The target is Cystatin-B from Fasciolidae.

Target sequence: MLCGGTTDTRTPDAGEKTKLEKVLREQLESHIGHTPQTVEVIEICTQVVAGTNYFAKVKIGDEDYIHARVFEAMPCHGGGVKVHSVQKNKTAADSLKYF

Starting binder sequence: DEKPLEIYYFEEDGNIFIKVASKPFIVNGKKYYPVAIINIKKDKYGSLLDDEDGNIVSEEEIRKIKRLYKLFKKFKKKAKKEIKKELKKLQ

Computed backbone of the complex, before any changes:
């Protein structure tokens, strides 16, 4: 895989899950307009850019899913992690895609 | 003295990659983040610039901004040298 393409969908490892859920708990409300009932990252795919873009399937309540795009900068570029954008009104069955 | 490039190894889809980056370029008040990446096993190489939001800067934008094009060209040359050094360590 060359840079710029997205990977296959997979389960995040423990470190990825912790990192993503932390930033989503901190920042999702501003993107979805309410406080989520839960924040659980179910699956991800990634895109290698200068840092990394994560595309995450996130369960935010009973039968309530979103897809989130999270950008992590390289350490030499600041190392920050932020929620870039969200696609609302997803189901468990909706496939992750680049957005 | 030139500042050293940052070097990162990462795994993805059963492959091992070397990612090499420098500090961002600042051109006309905008930051551009350069990276070069090689897939060690497949000997595939690529380089790109992002903006601050992780969007890839188009080749069209790079070519339109002469200073950015020059900086990126210099980065690519330096990154290839650094990647060759890293690959030798693995032999």
């Amino acid at each position: 895989m060359l840079c710029g393409g997205t990977t296959d969908t997979r389960t995040p490892d423990a470190g990825e899950k912790t990192k993503l859920e932390k930033v989503l708990r901190e920042q999702l409300e501003s993107h979805i307009g309410h406080t989520p009932q839960t924040v659980e990252v179910i699956e991800i795919c990634t895109q290698v850019v200068a840092g990394t873009n994560y595309f995450a399937k996130v369960k935010i309540g009973d039968e309530d899913y979103i897809h989130a795009r999270v950008f992590e900068a390289m350490p030499c570029h600041g190392g920050g992690v932020k929620v870039h954008s969200v696609q609302k009104n997803k189901t468990a069955a909706d496939s992750l895609k680049y957005f | 003295d030139e500042k050293p490039l940052e070097i990162y190894y990462f795994e993805e889809d059963g492959n091992i990659f070397i990612k090499v980056a420098s500090k961002p370029f600042i051109v006309n008040g905008k930051k551009y983040y350069p990276v070069a990446i090689i897939n060690i096993k497949k000997d595939k190489y690529g380089s790109l610039l992002d903006d601050e939001d992780g969007n890839i800067v188009s080749e069209e934008e790079i070519r339109k901004i002469k200073r950015l094009y020059k900086l990126f060209k210099k980065f690519k040359k330096k990154a290839k040298k650094e990647i060759k050094k890293e690959l030798k360590k693995l032999q």

All structures and binding effects here are model predictions, and experiments might show something different.

## Step 1: F17H

Binder Phe17, on strand 2, only grazed the target's Met1. With F17H, predicted binding was unchanged, and the starting design remained the incumbent. The histidine made no lasting contact with the target, so there was probably little to lose here in this design.

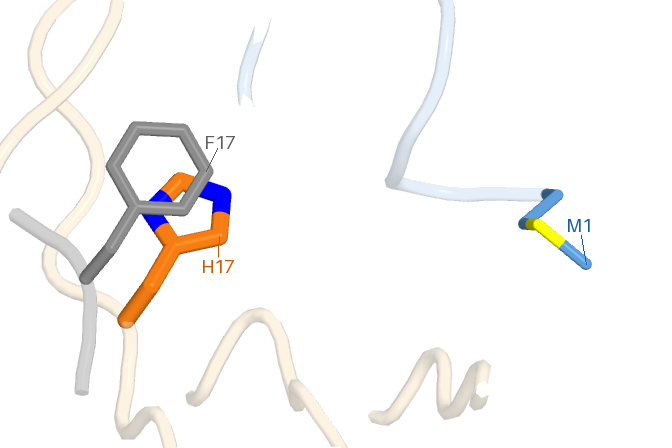
F17H near Met1, with the old side chain in gray, the new one in orange and the target's residues in blue. Dashes in these pictures mark polar contacts in a single prediction; only those that persist from model to model count as bonds in the text.

## Step 2: V35Q and D53Y

Binder Val35, on strand 4, rested against target Ala50, while loop residue Asp53 formed a salt bridge with target Lys82. The modelled interface deteriorated when V35Q and D53Y were made together. The binder could no longer be placed reliably, leaving no new contacts to read. A polar amide in a nonpolar spot or a bulky ring in place of a charge could each have been responsible.

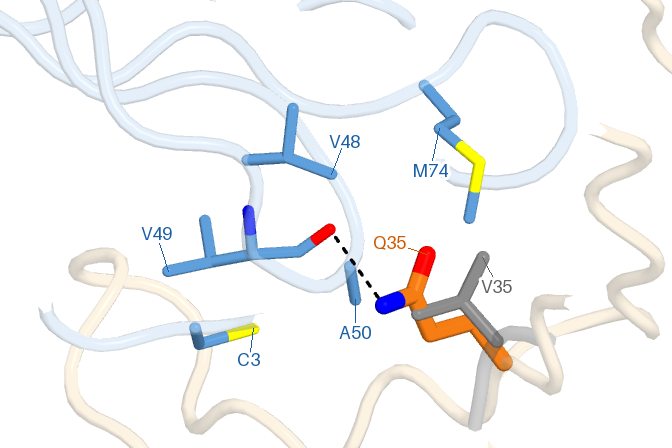
V35Q with target Cys3, Val48, Val49, Ala50 and Met74.

## Step 3: Y8I and K19L

Tyr8, on the binder's first strand, lay against target Met74 and Pro75. Binder Lys19 also touched Met74 and hydrogen-bonded to the target backbone at Ala50 and Gly51. Y8I with K19L reduced predicted binding. Both replacements kept their nonpolar contacts, but leucine could not supply the hydrogen bonds. The cost may have come from that loss, from leucine's branched shape or from giving up the broad tyrosine ring.

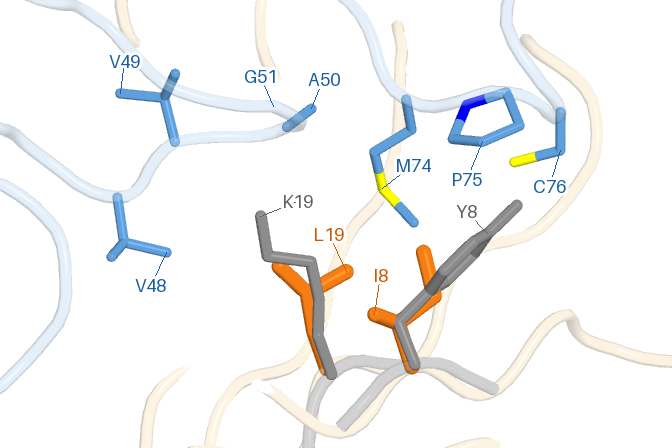
Y8I and K19L beside target Ala50, Gly51, Met74 and Pro75.

## Step 4: D13F and D53E

These changes altered binder loops, where Asp13 brushed target Thr7 and Asp8, and Asp53 paired with target Lys82. The modelled interface held level. Phe13 settled against the target's Thr7, Asp8 and Arg10, while Glu53 lost the salt bridge and only skimmed Lys82 and its neighbors. Either both changes mattered little, or a gain at one offset a loss at the other.

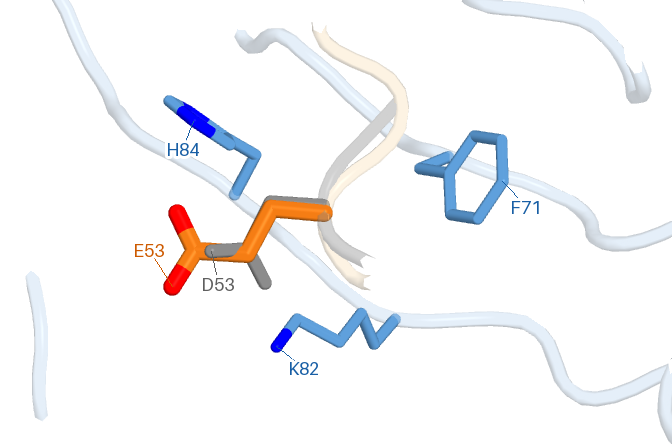
D53E near target Phe71, Lys82 and His84.

## Step 5: E6I

Binder Glu6, on strand 1, leaned on target Cys76. E6I made no appreciable difference to predicted binding. Isoleucine kept the same contact, suggesting that the acid was dispensable but that a nonpolar side chain was not in itself an advantage.

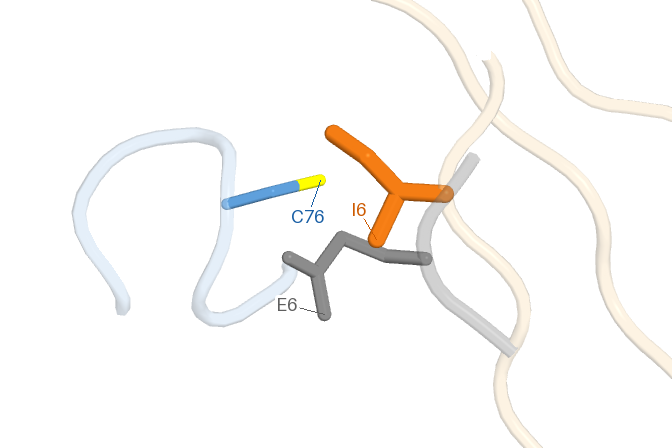
E6I next to target Cys76.

## Step 6: D13Y and L48Y

Binder Asp13 lightly touched target Thr7 and Asp8, and Leu48, on strand 5, sat against target Cys3 and Val49. Under D13Y and L48Y, the modelled interface deteriorated. Tyr13 reached target Arg10, and Tyr48 met target Leu2 and Cys3 but left Val49. Target Cys3 also traded binder Ile37 for Ile56 as a partner. That reshuffling suggested a ring fitted poorly at position 48, although this pair could not establish it.

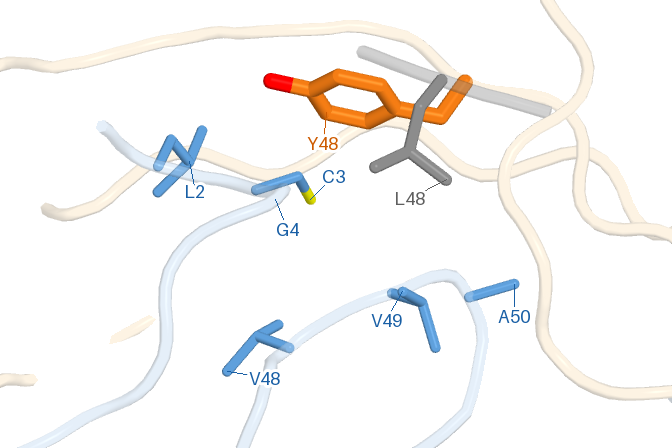
L48Y among target Leu2, Cys3, Gly4 and Val49.

## Step 7: E52Q

Glu52, in a binder loop, had only glancing contact with target Phe71 and Lys82. Predicted binding stayed where it was after E52Q. The glutamine was just as peripheral, so the negative charge apparently contributed little despite the nearby lysine.

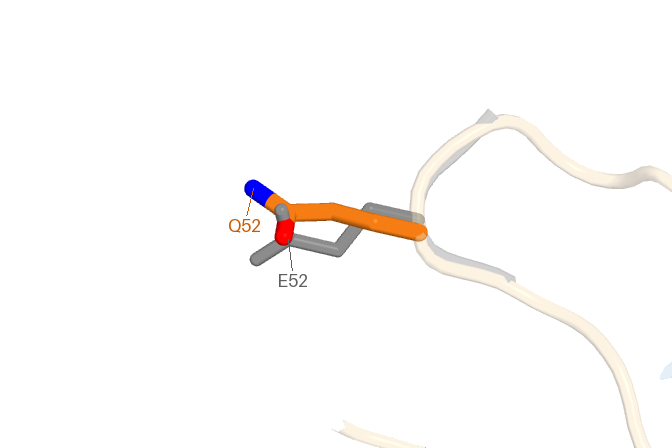
E52Q, with no target residue close enough to be drawn.

## Step 8: L48F

L48F was made alone, replacing the binder leucine that spanned target Cys3 and Val49. It reduced predicted binding. Phenylalanine kept Val49 but lost Cys3, and binder Ile37 again came away from Cys3. With both aromatic replacements disturbing this patch, the likely problem was the size and flatness of the ring rather than tyrosine's hydroxyl.

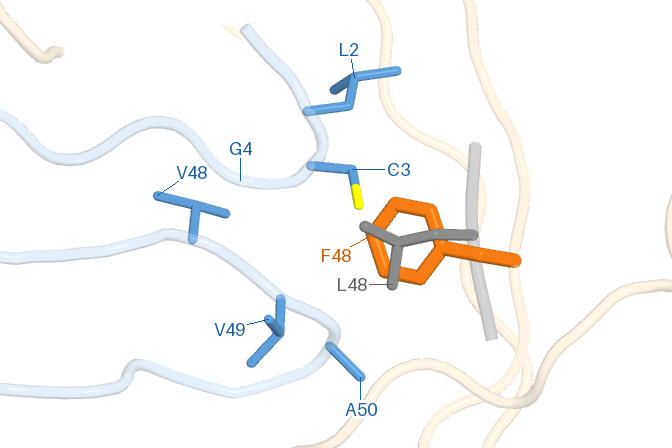
L48F with target Cys3, Val48 and Val49.

## Step 9: I37V

Binder Ile37, on strand 4, contacted target Cys3 and Val48. Shortening it through I37V improved the modelled interface, and this design became the incumbent. Val37 kept only Cys3, and binder Val35 gained target Met74. Binder Phe10 lost target Val48, and binder Lys19 lost its bond to the target's Ala50 backbone. The smaller side chain may have let the surfaces settle more comfortably, but the contacts alone did not explain the gain.

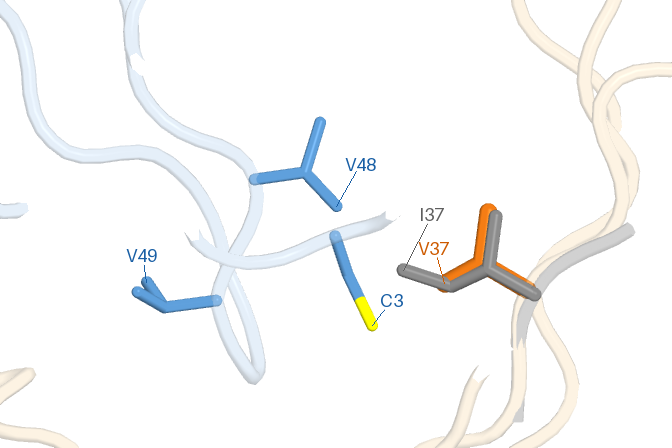
I37V beside target Cys3, Val48 and Val49.

## Step 10: Y33W

Tyr33, also on binder strand 4, lay against target His77. Predicted binding was reduced by Y33W, so the I37V design stayed the incumbent. Yet tryptophan added a hydrogen bond to His77 and a contact with target Ala50. Binder Phe10 regained target Val48, and binder Lys19 bonded to the target backbone at Val49 and Ala50, while binder Val35 lost target Met74. These mostly richer contacts did not account for the result; the larger ring may have strained the fit.

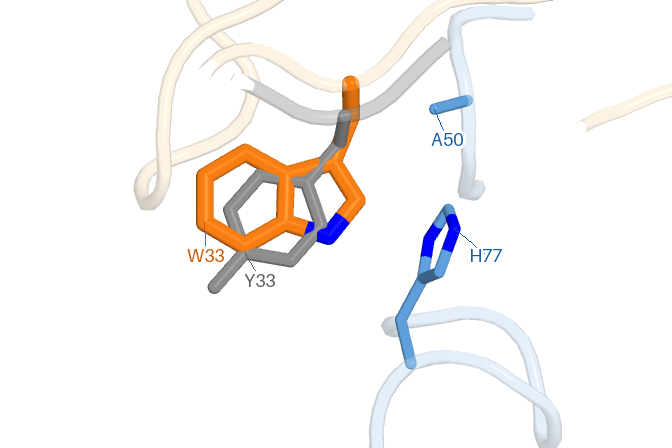
Y33W with target Ala50 and His77.

## Step 11: F10S and N55E

Binder Phe10 had no persistent target contact in the incumbent, whereas loop residue Asn55 hydrogen-bonded to target Arg69. With F10S and N55E, the modelled interface deteriorated sharply. No dependable binding position emerged. Serine may have removed bulk that supported the binder's first strand, or glutamate, though opposite in charge to arginine, may have been the wrong shape for the loop. The two effects could not be separated.

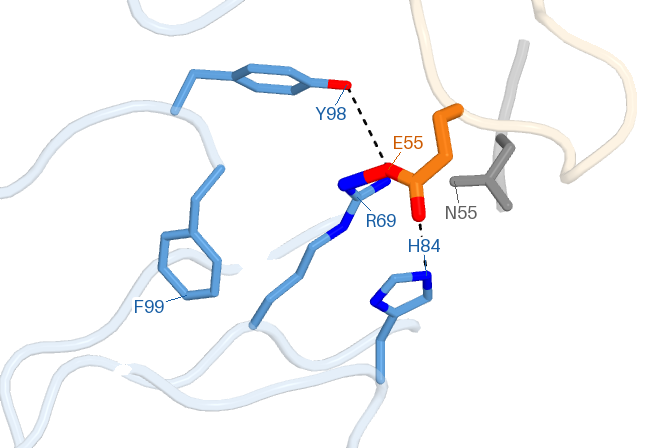
N55E near target Arg69, His84, Tyr98 and Phe99.

## Step 12: E6F

E6F replaced the binder glutamate resting on target Cys76. Predicted binding improved, and the change joined I37V in the incumbent. Phe6 had the same partner, while binder Ala21 and Val35 drew away from target Met74. Since isoleucine had brought no benefit here, albeit before I37V, the gain plausibly came from a broad ring covering the polarizable cysteine sulfur, rather than from simply removing a charge.

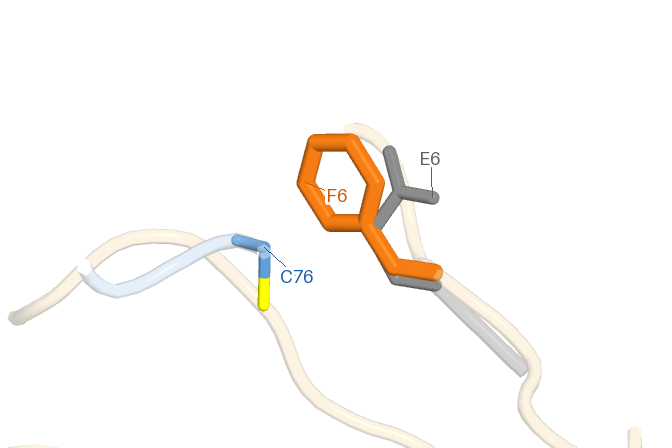
E6F against target Cys76.

## Step 13: A21V and S22T

Binder Ala21, on strand 2, was only marginally in touch with target Met74, Cys76 and His77, and the backbone of neighboring Ser22 hydrogen-bonded to His77. The modelled interface improved with A21V and S22T, and both were carried forward.

Val21 pressed against target Ala50 and His77, and Thr22 kept the backbone bond. Binder Phe10 recovered target Val48, and binder Lys19 bonded to the target's Val49 backbone. Binder Glu12 moved from target Thr46 to Thr7, and binder Asp13 left target Arg10. Valine filling spare room was a plausible explanation, but neither change was tested alone.

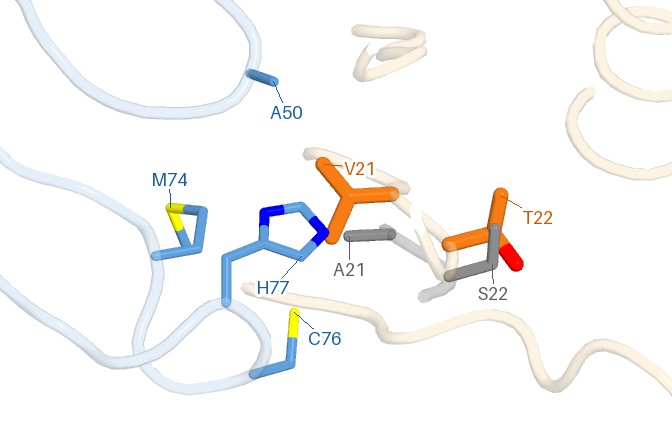
A21V and S22T with target Ala50, Met74, Cys76 and His77.

## Step 14: K3M and D50N

Binder Lys3 sat in a loop without a regular target partner. Asp50, on binder strand 5, touched target Val49 and Ala50 and hydrogen-bonded to the latter's backbone. K3M and D50N together improved predicted binding, giving a new incumbent. Met3 stayed clear of the target and Asn50 kept the aspartate's contacts, while binder Lys19 lost a bond to the target's Ala50 backbone that had reappeared. A neutral amide may be easier to bury beside nonpolar residues, though the contacts showed no gain and K3M may have contributed.

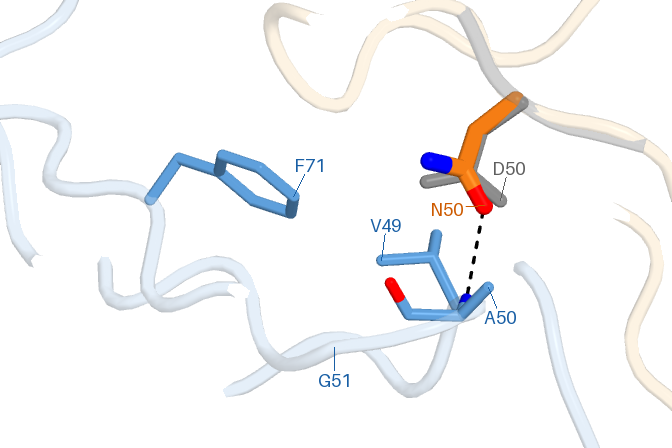
D50N beside target Val49, Ala50, Gly51 and Phe71.

## Step 15: E12H and I56T

Binder Glu12 rested on target Thr7, and loop residue Ile56 covered target Gly4 and Val49. Combining E12H with I56T made the modelled interface deteriorate. His12 retained Thr7, but Thr56 only grazed target Gln47 and Val49. The smaller, more polar threonine probably left a nonpolar patch less well covered, although an effect of the histidine could not be excluded.

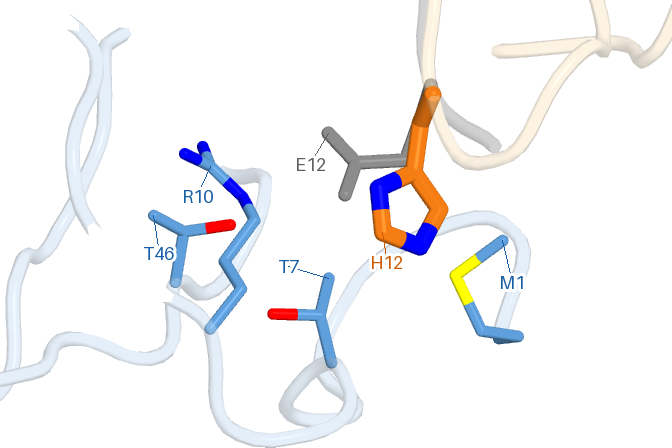
E12H near target Met1, Thr7, Arg10 and Thr46.

## Step 16: F17L and N50T

Binder Phe17 now lay against target Leu2, and Asn50 touched target Val49 and Ala50 while bonding to the latter's backbone. Predicted binding fell with F17L and N50T. Leu17 scarcely reached the target, and Thr50 kept the packing without the hydrogen bond.

Binder Phe10 shifted from target Val48 to Met74, and binder Lys19 and Val21 lost their links to target Val49 and Ala50, respectively. Binder Glu12 bonded to target Thr46 but approached the like charge of target Glu16. Losing either the amide's bond or the ring could have set off this rearrangement.

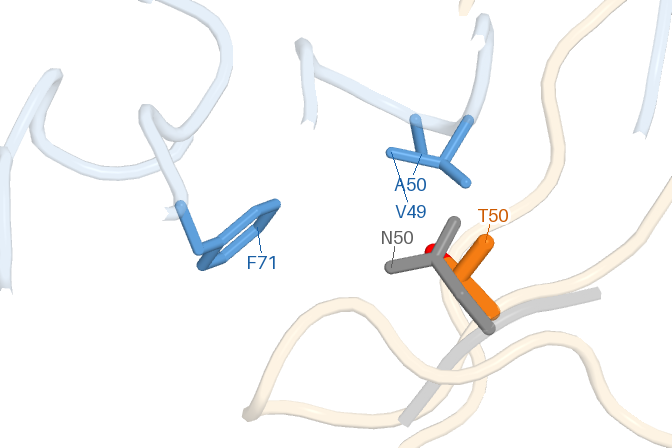
N50T with target Val49, Ala50 and Phe71.

## Step 17: E52S

Binder Glu52 still sat at the fringe of target Phe71 and Lys82. E52S left the modelled interface much as it was and was not adopted. Serine made the same faint contacts. Together with the earlier glutamine, this suggested that neither charge nor length mattered much here.

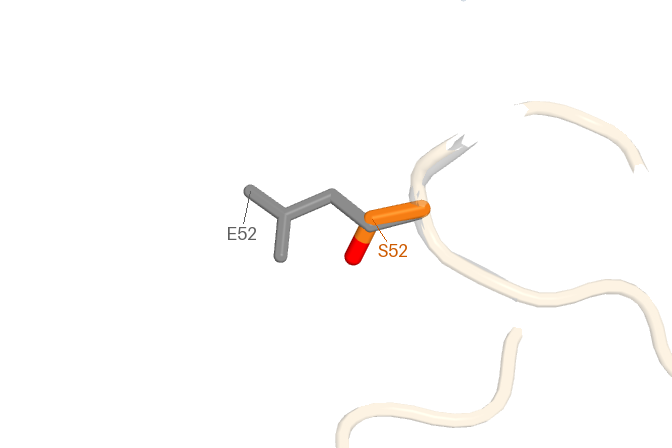
E52S, with no target residue near enough to appear.

## Step 18: F17Y

F17Y added a hydroxyl to the binder ring touching target Leu2. Predicted binding was unchanged, and the incumbent kept phenylalanine. Tyr17 held the same contact without forming a hydrogen bond to the target, so the shared ring presumably did the same job.

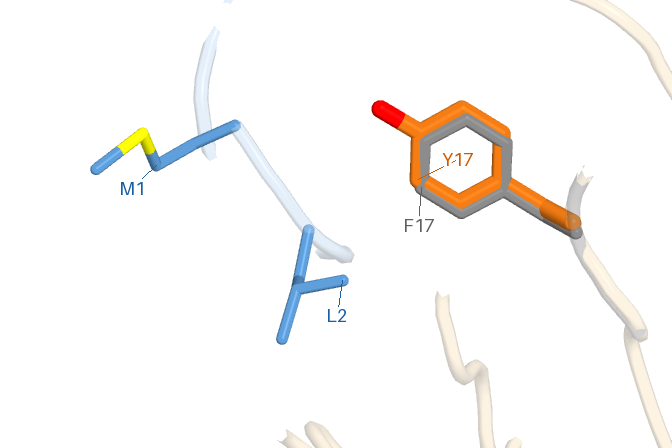
F17Y beside target Met1 and Leu2.

## Step 19: K19M and Y45F

Binder Lys19 touched target Met74 and hydrogen-bonded to the target backbone at Val49 and Gly51, while loop residue Tyr45 brushed target Leu2. The modelled interface neither improved nor deteriorated with K19M and Y45F, and the incumbent stood. Met19 kept Met74 without the hydrogen bonds, Phe45 remained marginal, and binder Val21 lost target Met74 and His77. Lysine's bonds therefore seemed replaceable, perhaps because an unbranched nonpolar chain fitted the same space. That made them a less convincing explanation for step 3.

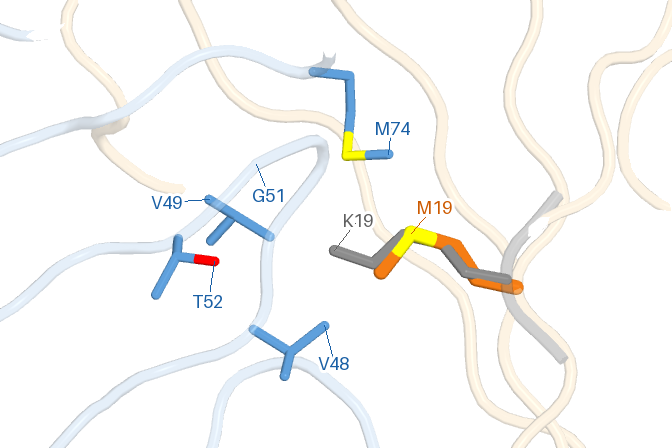
K19M among target Val48, Val49, Gly51, Thr52 and Met74.

## The resulting design

The best design was the one reached in step 14, carrying K3M, E6F, A21V, S22T, I37V and D50N. Its predicted binding was greatly improved over the start, and its interface was modelled with confidence.

Final binder sequence: DEMPLFIYYFEEDGNIFIKVVTKPFIVNGKKYYPVAVINIKKDKYGSLLNDEDGNIVSEEEIRKIKRLYKLFKKFKKKAKKEIKKELKKLQ

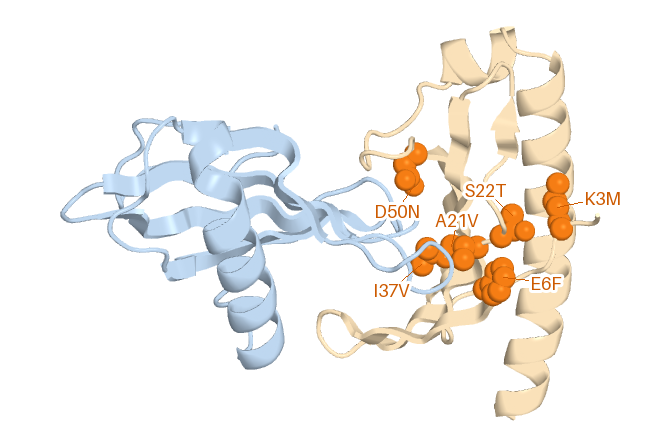
The final complex, with the target in pale blue, the binder in pale orange and side chains that differ from the start as orange spheres.

## What the target wants

The predictions favored compact aliphatic side chains over the target's Leu2 to Gly4 and Val48 to Ala50 segments, supplied by binder Val35, Val37, Leu48 and Ile56. Valine did better than isoleucine at position 37, and aromatic rings at 48 are best avoided. Binder Phe10 and Phe17 flanked this patch, with tyrosine equally acceptable at 17. At binder position 50, the favored designs kept a hydrogen bond to the target's Ala50 backbone, finally through asparagine.

Along target Met74 to His77, the predictions favored binder Phe6 on Cys76 and tyrosine over tryptophan at position 33. Binder Tyr8, Val21, the Thr22 backbone and a long unbranched chain at 19 completed that surface.

The polar edge joined binder Asp53, the Gly54 backbone and Asn55 to target Asn53, Arg69, Lys82 and His84, while binder position 52 was tolerant. Pairs that put polar residues at binder positions 10, 35 or 56 all reduced predicted binding, so those changes deserve caution, though none was isolated. Overall, the predictions favored a close fit over added bulk or extra contacts.